# Shaping a minibinder against a Mesorhizobium YcgN protein

The surface our binder covers is an exposed strand edge, flanked by aromatic side chains, arginines and loops. It belongs to a YcgN family cysteine cluster protein from Mesorhizobium.

Here is the target: MKQPRGWIALAWLLLAGDADAHDWYTGKKDPVLRYDCCGNKDCHPIDSRAVRETKDGYYVRLPRPAYLNEPQEPEWFIPRERAQVSIDDRYHLCERLMTFYRTIIPHTKFEAYYRFRWTCFFVPKGTS

And here is our starting minibinder, 63 residues long: GEVEFEYDDDHRKASLRNFVRIARSKLNPKEVKEAKAAFKEVLRERYPNASEGFFEELDAVLD

Predicted starting complex, target first:
């Protein structure tokens, strides 16, 4: 019957309505630094309760996994000029897990530790 | 002194150049040589399946 082509078109419509992993983040860049938002970075929506807006920018506080062996910054400050408008009514954040090395004792041994760094931040359209 | 630096797997050579700069700023020349040798061993542990050519390129940045 005609179902295969209709099904494919319907599947594309459904995916477009629910496909927000990297589809809309693709091609977005930090408005100041011009680095790509996605690629090796994890972009996802975040809870609005994690975000506090001020006149100068946004404070973002996210829970962090216990496996990080060093304290993370409890809160990031994101300057207003580095915020971009999201396609929906949610906040979104792109972040990357960074690796650092430091000497232990003396300068002949290193250990690795990890920190998250944000790379792009999106705010809901019409947020007040 | 303590040496600490970011290592970015997508920018390995730049990370190593930054390591060398930091080590030279914090350590005397003998200690820098020791730190370089120690980090070459870290690289071997990080990339256990890489070719010797891969390590030769990274070692050249450290030397």
């Amino acid at each position: 019957m005609k179902q295969p082509r209709g099904w494919i078109a319907l599947a594309w419509l459904l995916l477009a309505g629910d496909a927000d992993a990297h589809d809309w983040y693709t091609g977005k860049k930090d408005p100041v630094l011009r680095y790509d938002c996605c690629g090796n970075k994890d972009c996802h929506p975040i809870d609005s309760r994690a975000v506090r807006e001020t006149k100068d920018g946004y404070y973002v506080r996210l829970p962090r996994p216990a496996y990080l062996n060093e304290p993370q910054e409890p809160e990031w400050f994101i300057p207003r000029e580095r915020a971009q408008v999201s396609i929906d009514d949610r906040y979104h954040l792109c972040e990357r897990l960074m690796t650092f090395y430091r000497t232990i004792i003396p300068h002949t041994k290193f250990e690795a530790y990890y920190r998250f760094r944000w790379t792009c931040f999106f705010v809901p359209k019409g947020t007040s | 002194g303590e040496v600490e630096f970011e290592y970015d797997d997508d920018h390995r050579k730049a990370s190593l150049r930054n390591f060398v700069r930091i080590a030279r700023s914090k350590l005397n020349p003998k200690e820098v040589k020791e730190a370089k040798a120690a980090f070459k061993e870290v690289l071997r542990e990080r990339y256990p399946n890489a070719s010797e050519g891969f390590f030769e390129e990274l070692d050249a940045v450290l030397d």

Every structure and every change in binding is predicted, not measured.

At the start, the binder's first strand pairs with the target's: binder Val3, Phe5 and Tyr7 make backbone hydrogen bonds with target Thr103, Tyr101 and Thr99. The binder's second helix covers target Tyr101, His107 and Phe110, while binder Asp8 and Asp10 form salt bridges with target Arg96. Each round makes its substitutions in the binder, always beginning from the best design so far.

## Phenylalanine 5 to tyrosine, tyrosine 7 to phenylalanine

With phenylalanine 5 to tyrosine and tyrosine 7 to phenylalanine, the binder may well bind less avidly, by prediction. No reliable placement emerges. Binder Phe5 originally rests against target Tyr101 and Phe110, where a hydroxyl could be costly to bury, but we cannot separate the two substitutions. We keep the starting design.

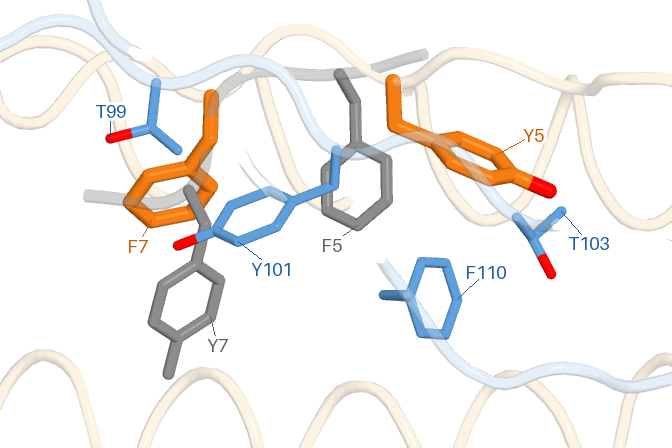
Phenylalanine 5 to tyrosine and tyrosine 7 to phenylalanine near target Tyr101 and Phe110, with old side chains gray, new ones orange and target residues blue. The close-ups each come from a single predicted structure, whose polar contacts are dashed; the text counts only contacts that most of the models share.

## Valine 3 to aspartate, glutamate 6 to isoleucine, tyrosine 7 to leucine, arginine 46 to glutamate

For binding to the target, these four substitutions are predicted to be very harmful. The binder has no dependable position. Plausibly, aspartate suits the packing against target Thr103 poorly, while target Tyr101 loses both an aromatic neighbor and a hydrogen-bonding arginine.

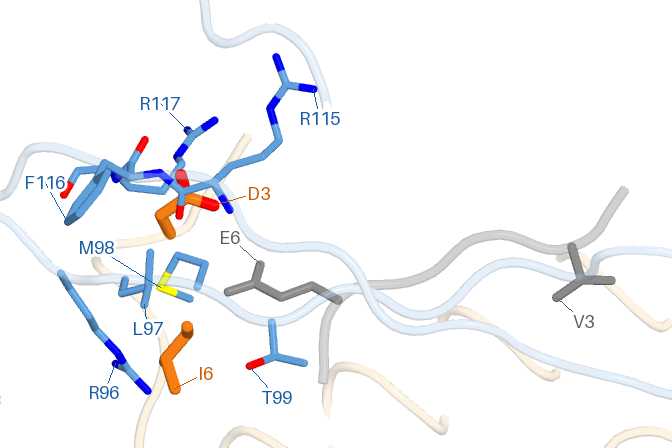
Glutamate 6 to isoleucine and valine 3 to aspartate, laid onto the earlier pose, with target Arg96, Met98, Thr99 and Arg115.

## Glutamate 6 to tyrosine, tyrosine 7 to glutamate

The computed binding outlook for glutamate 6 to tyrosine with tyrosine 7 to glutamate is strongly negative. The complex is too uncertain to inspect. Neighbors on a strand point opposite ways, so this swap probably puts a charge where the binder's ring lay against target Tyr101.

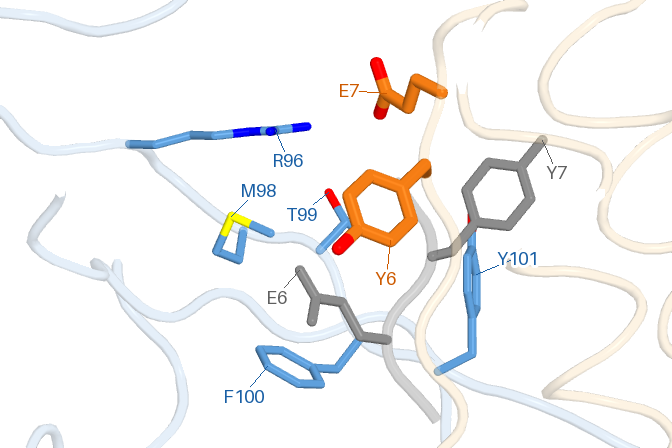
Glutamate 6 to tyrosine and tyrosine 7 to glutamate, laid onto the earlier pose, near target Met98, Phe100 and Tyr101.

## Aspartate 8 to alanine, phenylalanine 19 to tyrosine

Predicted binding after aspartate 8 to alanine and phenylalanine 19 to tyrosine is much weaker, and the binder cannot be placed with confidence. Alanine cannot keep the salt bridge to target Arg96, and tyrosine adds a polar group near target Phe110. Either could be responsible.

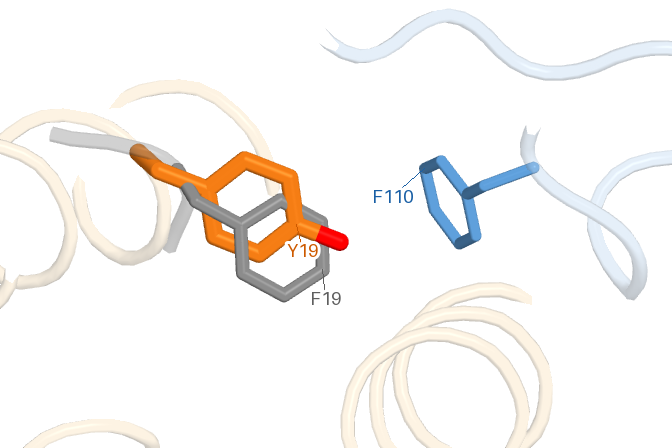
Phenylalanine 19 to tyrosine, laid onto the earlier pose, beside target Phe110.

## Alanine 35 to valine

Carrying alanine 35 to valine, the modelled complex appears more stable than with the best design so far. On the binder's second helix, alanine only grazes target His107 and Phe110, whereas valine packs against both. Its extra methyl groups seem to fill a gap, although binder Val3 and Phe5 lose some packing. We carry valine forward.

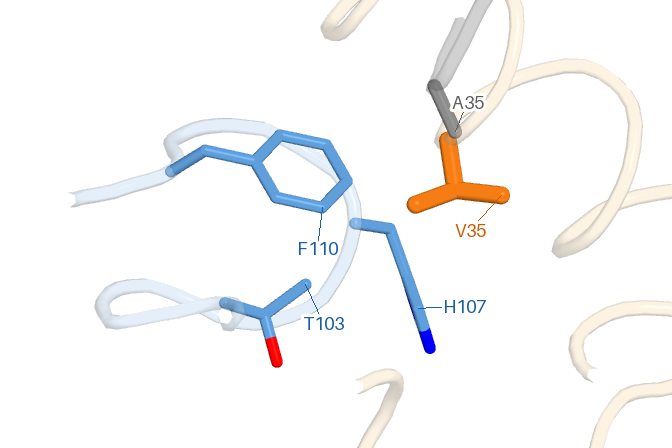
Alanine 35 to valine beside target Thr103, His107 and Phe110.

## Glutamate 6 to valine, aspartate 8 to glutamate, valine 42 to tryptophan, arginine 46 to tryptophan

Taken together, these substitutions appear to disfavor predicted binding strongly. We get no trustworthy arrangement. Binder Val42 already meets target Tyr101 and Phe110, and binder Arg46 hydrogen-bonds to that tyrosine, so two tryptophans may overcrowd the patch.

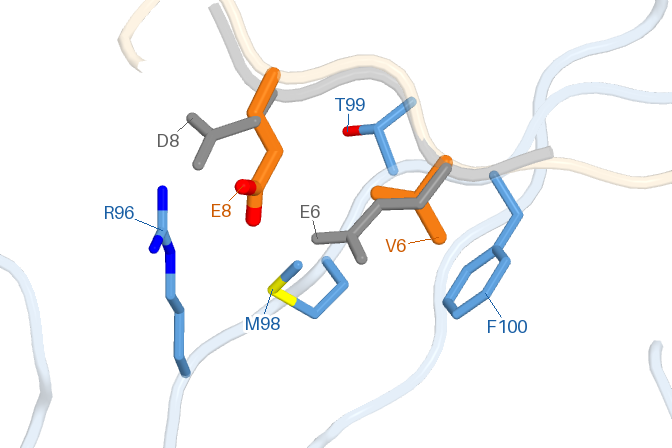
Glutamate 6 to valine and aspartate 8 to glutamate near target Arg96, Met98 and Phe100.

## Glycine 1 to glutamine, glutamate 6 to proline, aspartate 9 to glutamate, serine 51 to aspartate

With these four substitutions, the binder is expected to bind more avidly, and we keep them all. The binder shifts. Its Gln1 extends the strand pairing through a backbone hydrogen bond with target Ile105, and its Glu2 gains a salt bridge to target Arg102. Binder Pro6 stays against target Phe100 but leaves target Met98, while positions 9 and 51 still make no lasting contact. The longer pairing may outweigh losses such as binder Asp10's bridge to target Arg96, but no single substitution earns the credit.

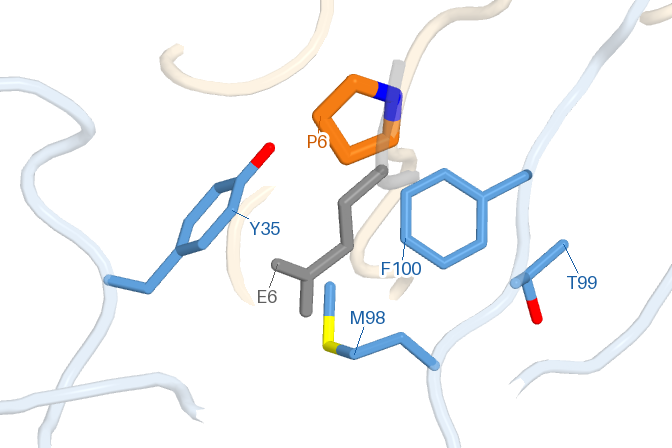
Glutamate 6 to proline, with the old binder laid onto the new pose, near target Met98 and Phe100.

## Phenylalanine 19 to aspartate, valine 35 to tyrosine

For binding, phenylalanine 19 to aspartate with valine 35 to tyrosine is computed to be severely harmful. Both original side chains touch target Phe110. With no credible structure for the variant, we can only infer that a charge, a bulky ring or both disrupt this hydrophobic cluster.

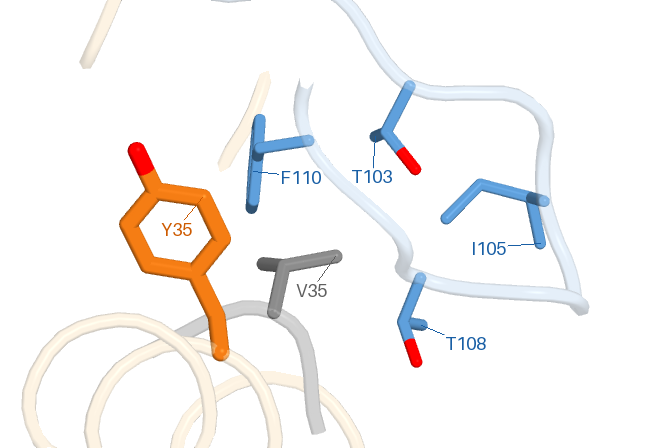
Valine 35 to tyrosine, laid onto the earlier pose, near target Ile105, Thr108 and Phe110.

## Valine 35 to leucine, phenylalanine 39 to valine

For valine 35 to leucine with phenylalanine 39 to valine, the predicted outlook is sharply negative, and the placement is again uncertain. Both positions stay hydrophobic, so shape seems to matter. Valine may fail to span target Tyr101 and Phe110 as binder Phe39 does, and leucine may fit poorly at 35.

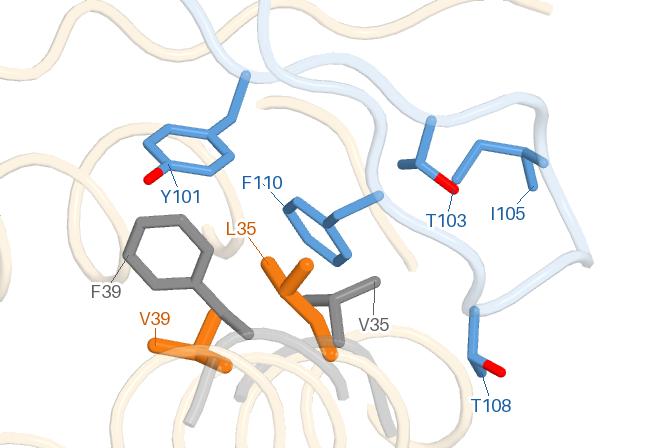
Valine 35 to leucine and phenylalanine 39 to valine near target Tyr101 and Phe110.

## Arginine 21 to valine, glutamate 34 to serine

Modelled binding after arginine 21 to valine and glutamate 34 to serine is far weaker. Position 21 loses a glancing contact with target Val32 and Leu33, and position 34 still brushes target Thr108, which hardly explains the drop. Elsewhere, binder Asp8 and His11 come away from target Tyr35. Both new residues favor helices less, so the effect may be indirect.

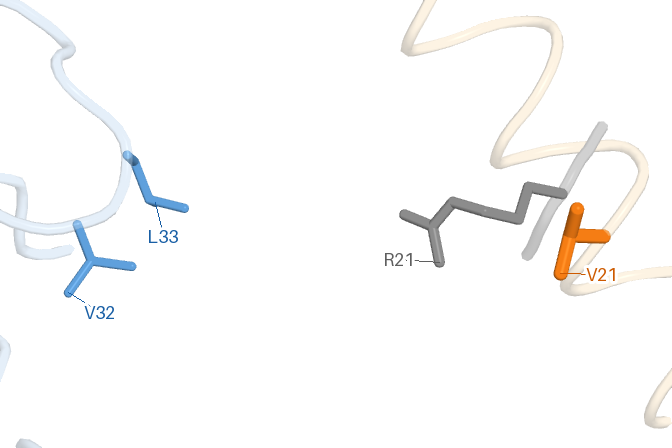
Arginine 21 to valine near target Val32 and Leu33.

## Arginine 12 to proline

Carrying arginine 12 to proline, the predicted complex appears much less stable. Neither residue touches the target steadily, yet neighboring binder His11 loses its packing with target Tyr35 and a hydrogen bond to target Asp36. Proline's rigid backbone may reshape the entry to the first helix, and salt bridges gained elsewhere do not compensate.

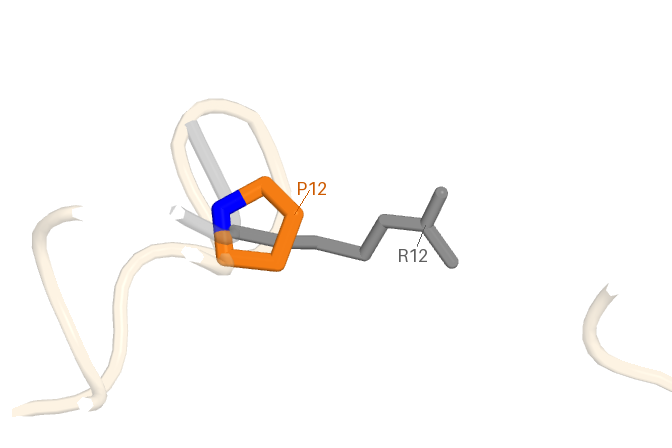
Arginine 12 to proline, with no target residue close enough to draw.

## Tyrosine 7 to phenylalanine, asparagine 18 to glutamate

Taken as a pair, tyrosine 7 to phenylalanine and asparagine 18 to glutamate appear to favor predicted binding, and both go forward. On the first helix, binder Glu18 gives up a hydrogen bond to the backbone of target Leu33, keeps one to target Tyr35 and gains a salt bridge with target Arg117. That charge pairing is a plausible cause, since binder Phe7 simply preserves the tyrosine's contacts. In hindsight, position 5 looks the likelier trouble in round one, though the background differs.

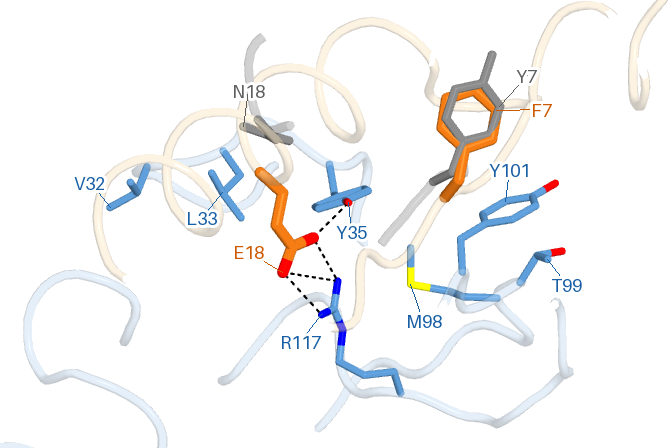
Asparagine 18 to glutamate and tyrosine 7 to phenylalanine with target Leu33, Tyr35, Tyr101 and Arg117.

## Histidine 11 to asparagine, tyrosine 47 to phenylalanine

With histidine 11 to asparagine and tyrosine 47 to phenylalanine, the modelled binder may well bind more avidly, so we adopt both. Binder Asn11 still lies against target Tyr35 and Asp36, keeping the hydrogen bond to that aspartate's backbone but losing the one to its side chain. Position 47 loses a faint contact with target Tyr101. Packing elsewhere is both gained and lost, and the contacts offer no clear explanation.

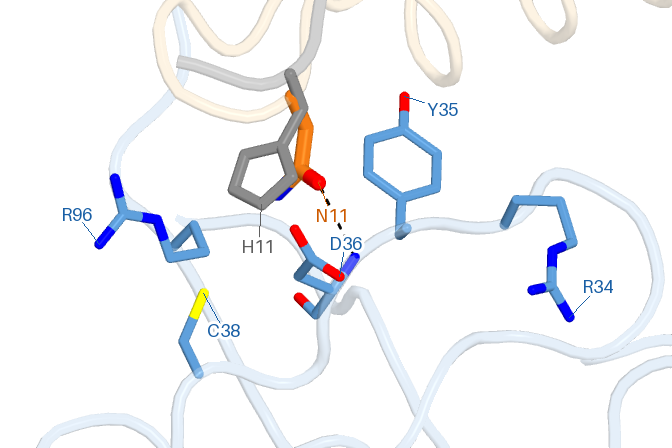
Histidine 11 to asparagine beside target Tyr35 and Asp36.

## Arginine 17 to valine

For binding to the target, arginine 17 to valine is predicted to be about inconsequential. Valine still touches target Leu33 but loses the hydrogen bond to its backbone and the contact with target Arg34. Those extras may be worth little. We retain arginine.

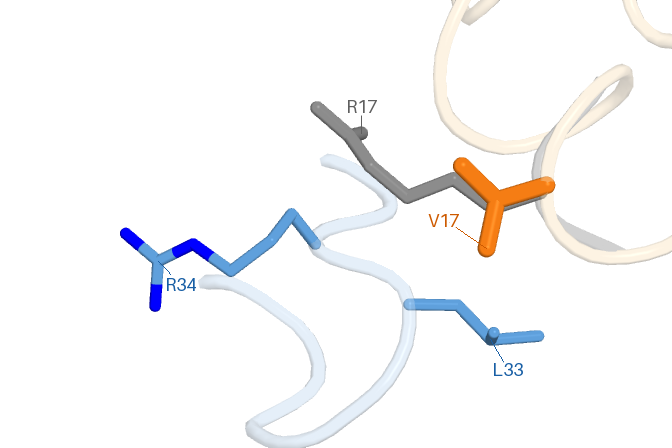
Arginine 17 to valine beside target Leu33 and Arg34.

## Glutamine 1 to tryptophan, alanine 14 to leucine

The computed outlook for glutamine 1 to tryptophan with alanine 14 to leucine is strongly negative. Binder Trp1 keeps the backbone bond to target Ile105 and adds packing there. Binder Leu14 touches target Tyr35 as alanine does, but binder Asn11 loses its hold on target Asp36. Perhaps leucine pushes that loop away, though tryptophan may share the blame.

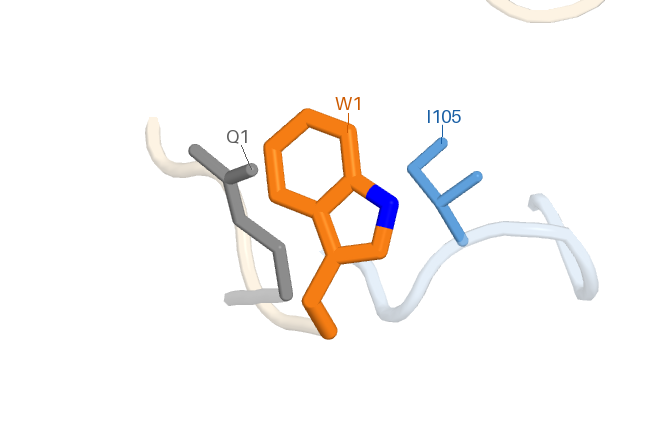
Glutamine 1 to tryptophan beside target Ile105.

## Phenylalanine 7 to asparagine

Predicted binding after phenylalanine 7 to asparagine is far weaker. Both the packing against target Tyr101 and the backbone bond with target Thr99 disappear. Tyrosine and phenylalanine each support those contacts, so this lone substitution suggests that the ring holds this end of the strand in place.

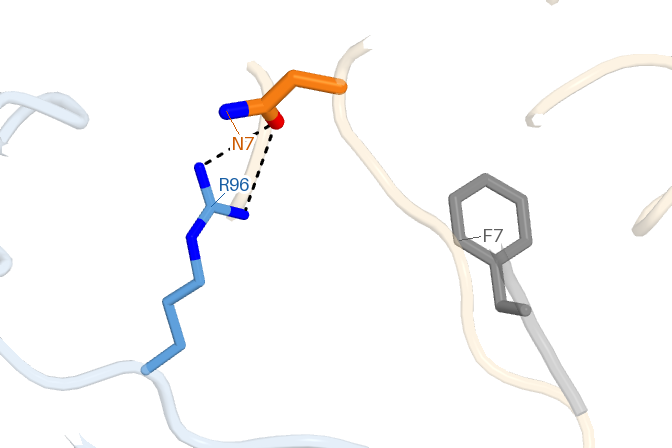
Phenylalanine 7 to asparagine, with the old binder laid onto the new pose, near target Arg96.

## Glutamine 1 to methionine

Carrying glutamine 1 to methionine, the modelled complex appears about as stable as before. The hydrogen bond with target Ile105 persists, presumably because it involves only backbone atoms. Glutamine stays.

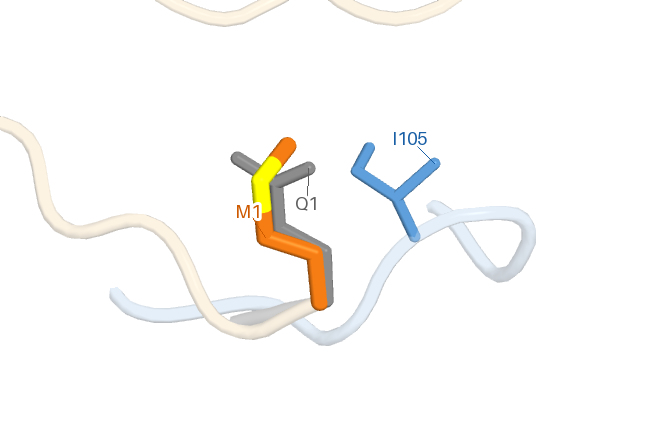
Glutamine 1 to methionine beside target Ile105.

## Glutamate 2 to isoleucine, asparagine 11 to histidine

Together, glutamate 2 to isoleucine and asparagine 11 to histidine appear to disfavor computed binding heavily. Binder Ile2 touches target Arg102 but cannot form the salt bridge, and binder His11 loses target Asp36. Histidine serves in earlier leading designs, which casts suspicion on the lost charge without isolating it.

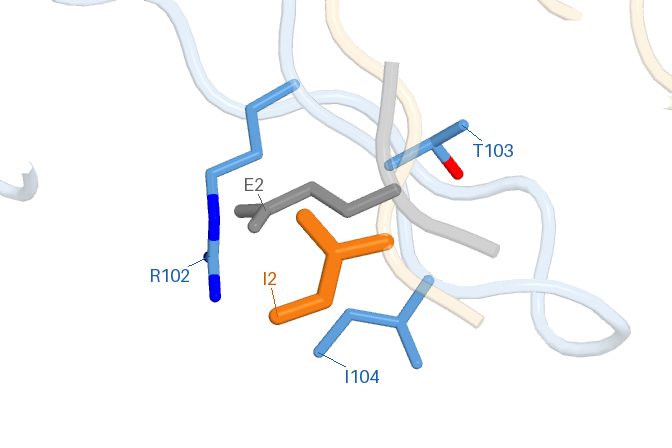
Glutamate 2 to isoleucine near target Arg102, Thr103 and Ile104.

## What this target wants

The best design overall comes from the round that introduces binder Asn11 and Phe47. It also carries Gln1, Pro6, Phe7, Glu9, Glu18, Val35 and Asp51. It is predicted to bind far better than the start, with a confidently modelled interface.

Its sequence is: QEVEFPFDEDNRKASLREFVRIARSKLNPKEVKEVKAAFKEVLRERFPNADEGFFEELDAVLD

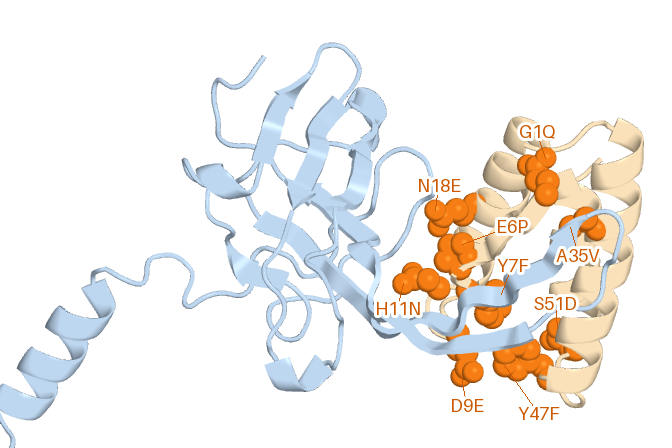
The whole final complex, with the target pale blue, the binder pale orange and side chains that differ from the start as orange spheres.

The predictions favor, first, a paired strand, with binder positions 1, 3, 5 and 7 bonding to the backbone of target Ile105, Thr103, Tyr101 and Thr99. Position 7 does best with an aromatic ring, while position 1 accepts glutamine or methionine.

Second, they favor a closely fitted hydrophobic cover over target Tyr101 and Phe110, supplied by binder Phe5, Phe7, Phe39 and Val42. Valine improves on alanine at binder position 35, although it is not among the final design's steady contacts.

Third, they favor acids facing the target's arginines: binder Glu2 with target Arg102, binder Asp8 and Asp10 with target Arg96, and binder Glu18 with target Arg82 and Arg117. Nearby, compact binder Asn11 and Ala14 suit the target loop around Tyr35.

The clearest things to avoid are asparagine at binder position 7 and proline at 12, each tested alone. The predictions also caution against added charge or much greater bulk in the hydrophobic cover, and against removing those acids, though that advice rests on substitutions made in groups.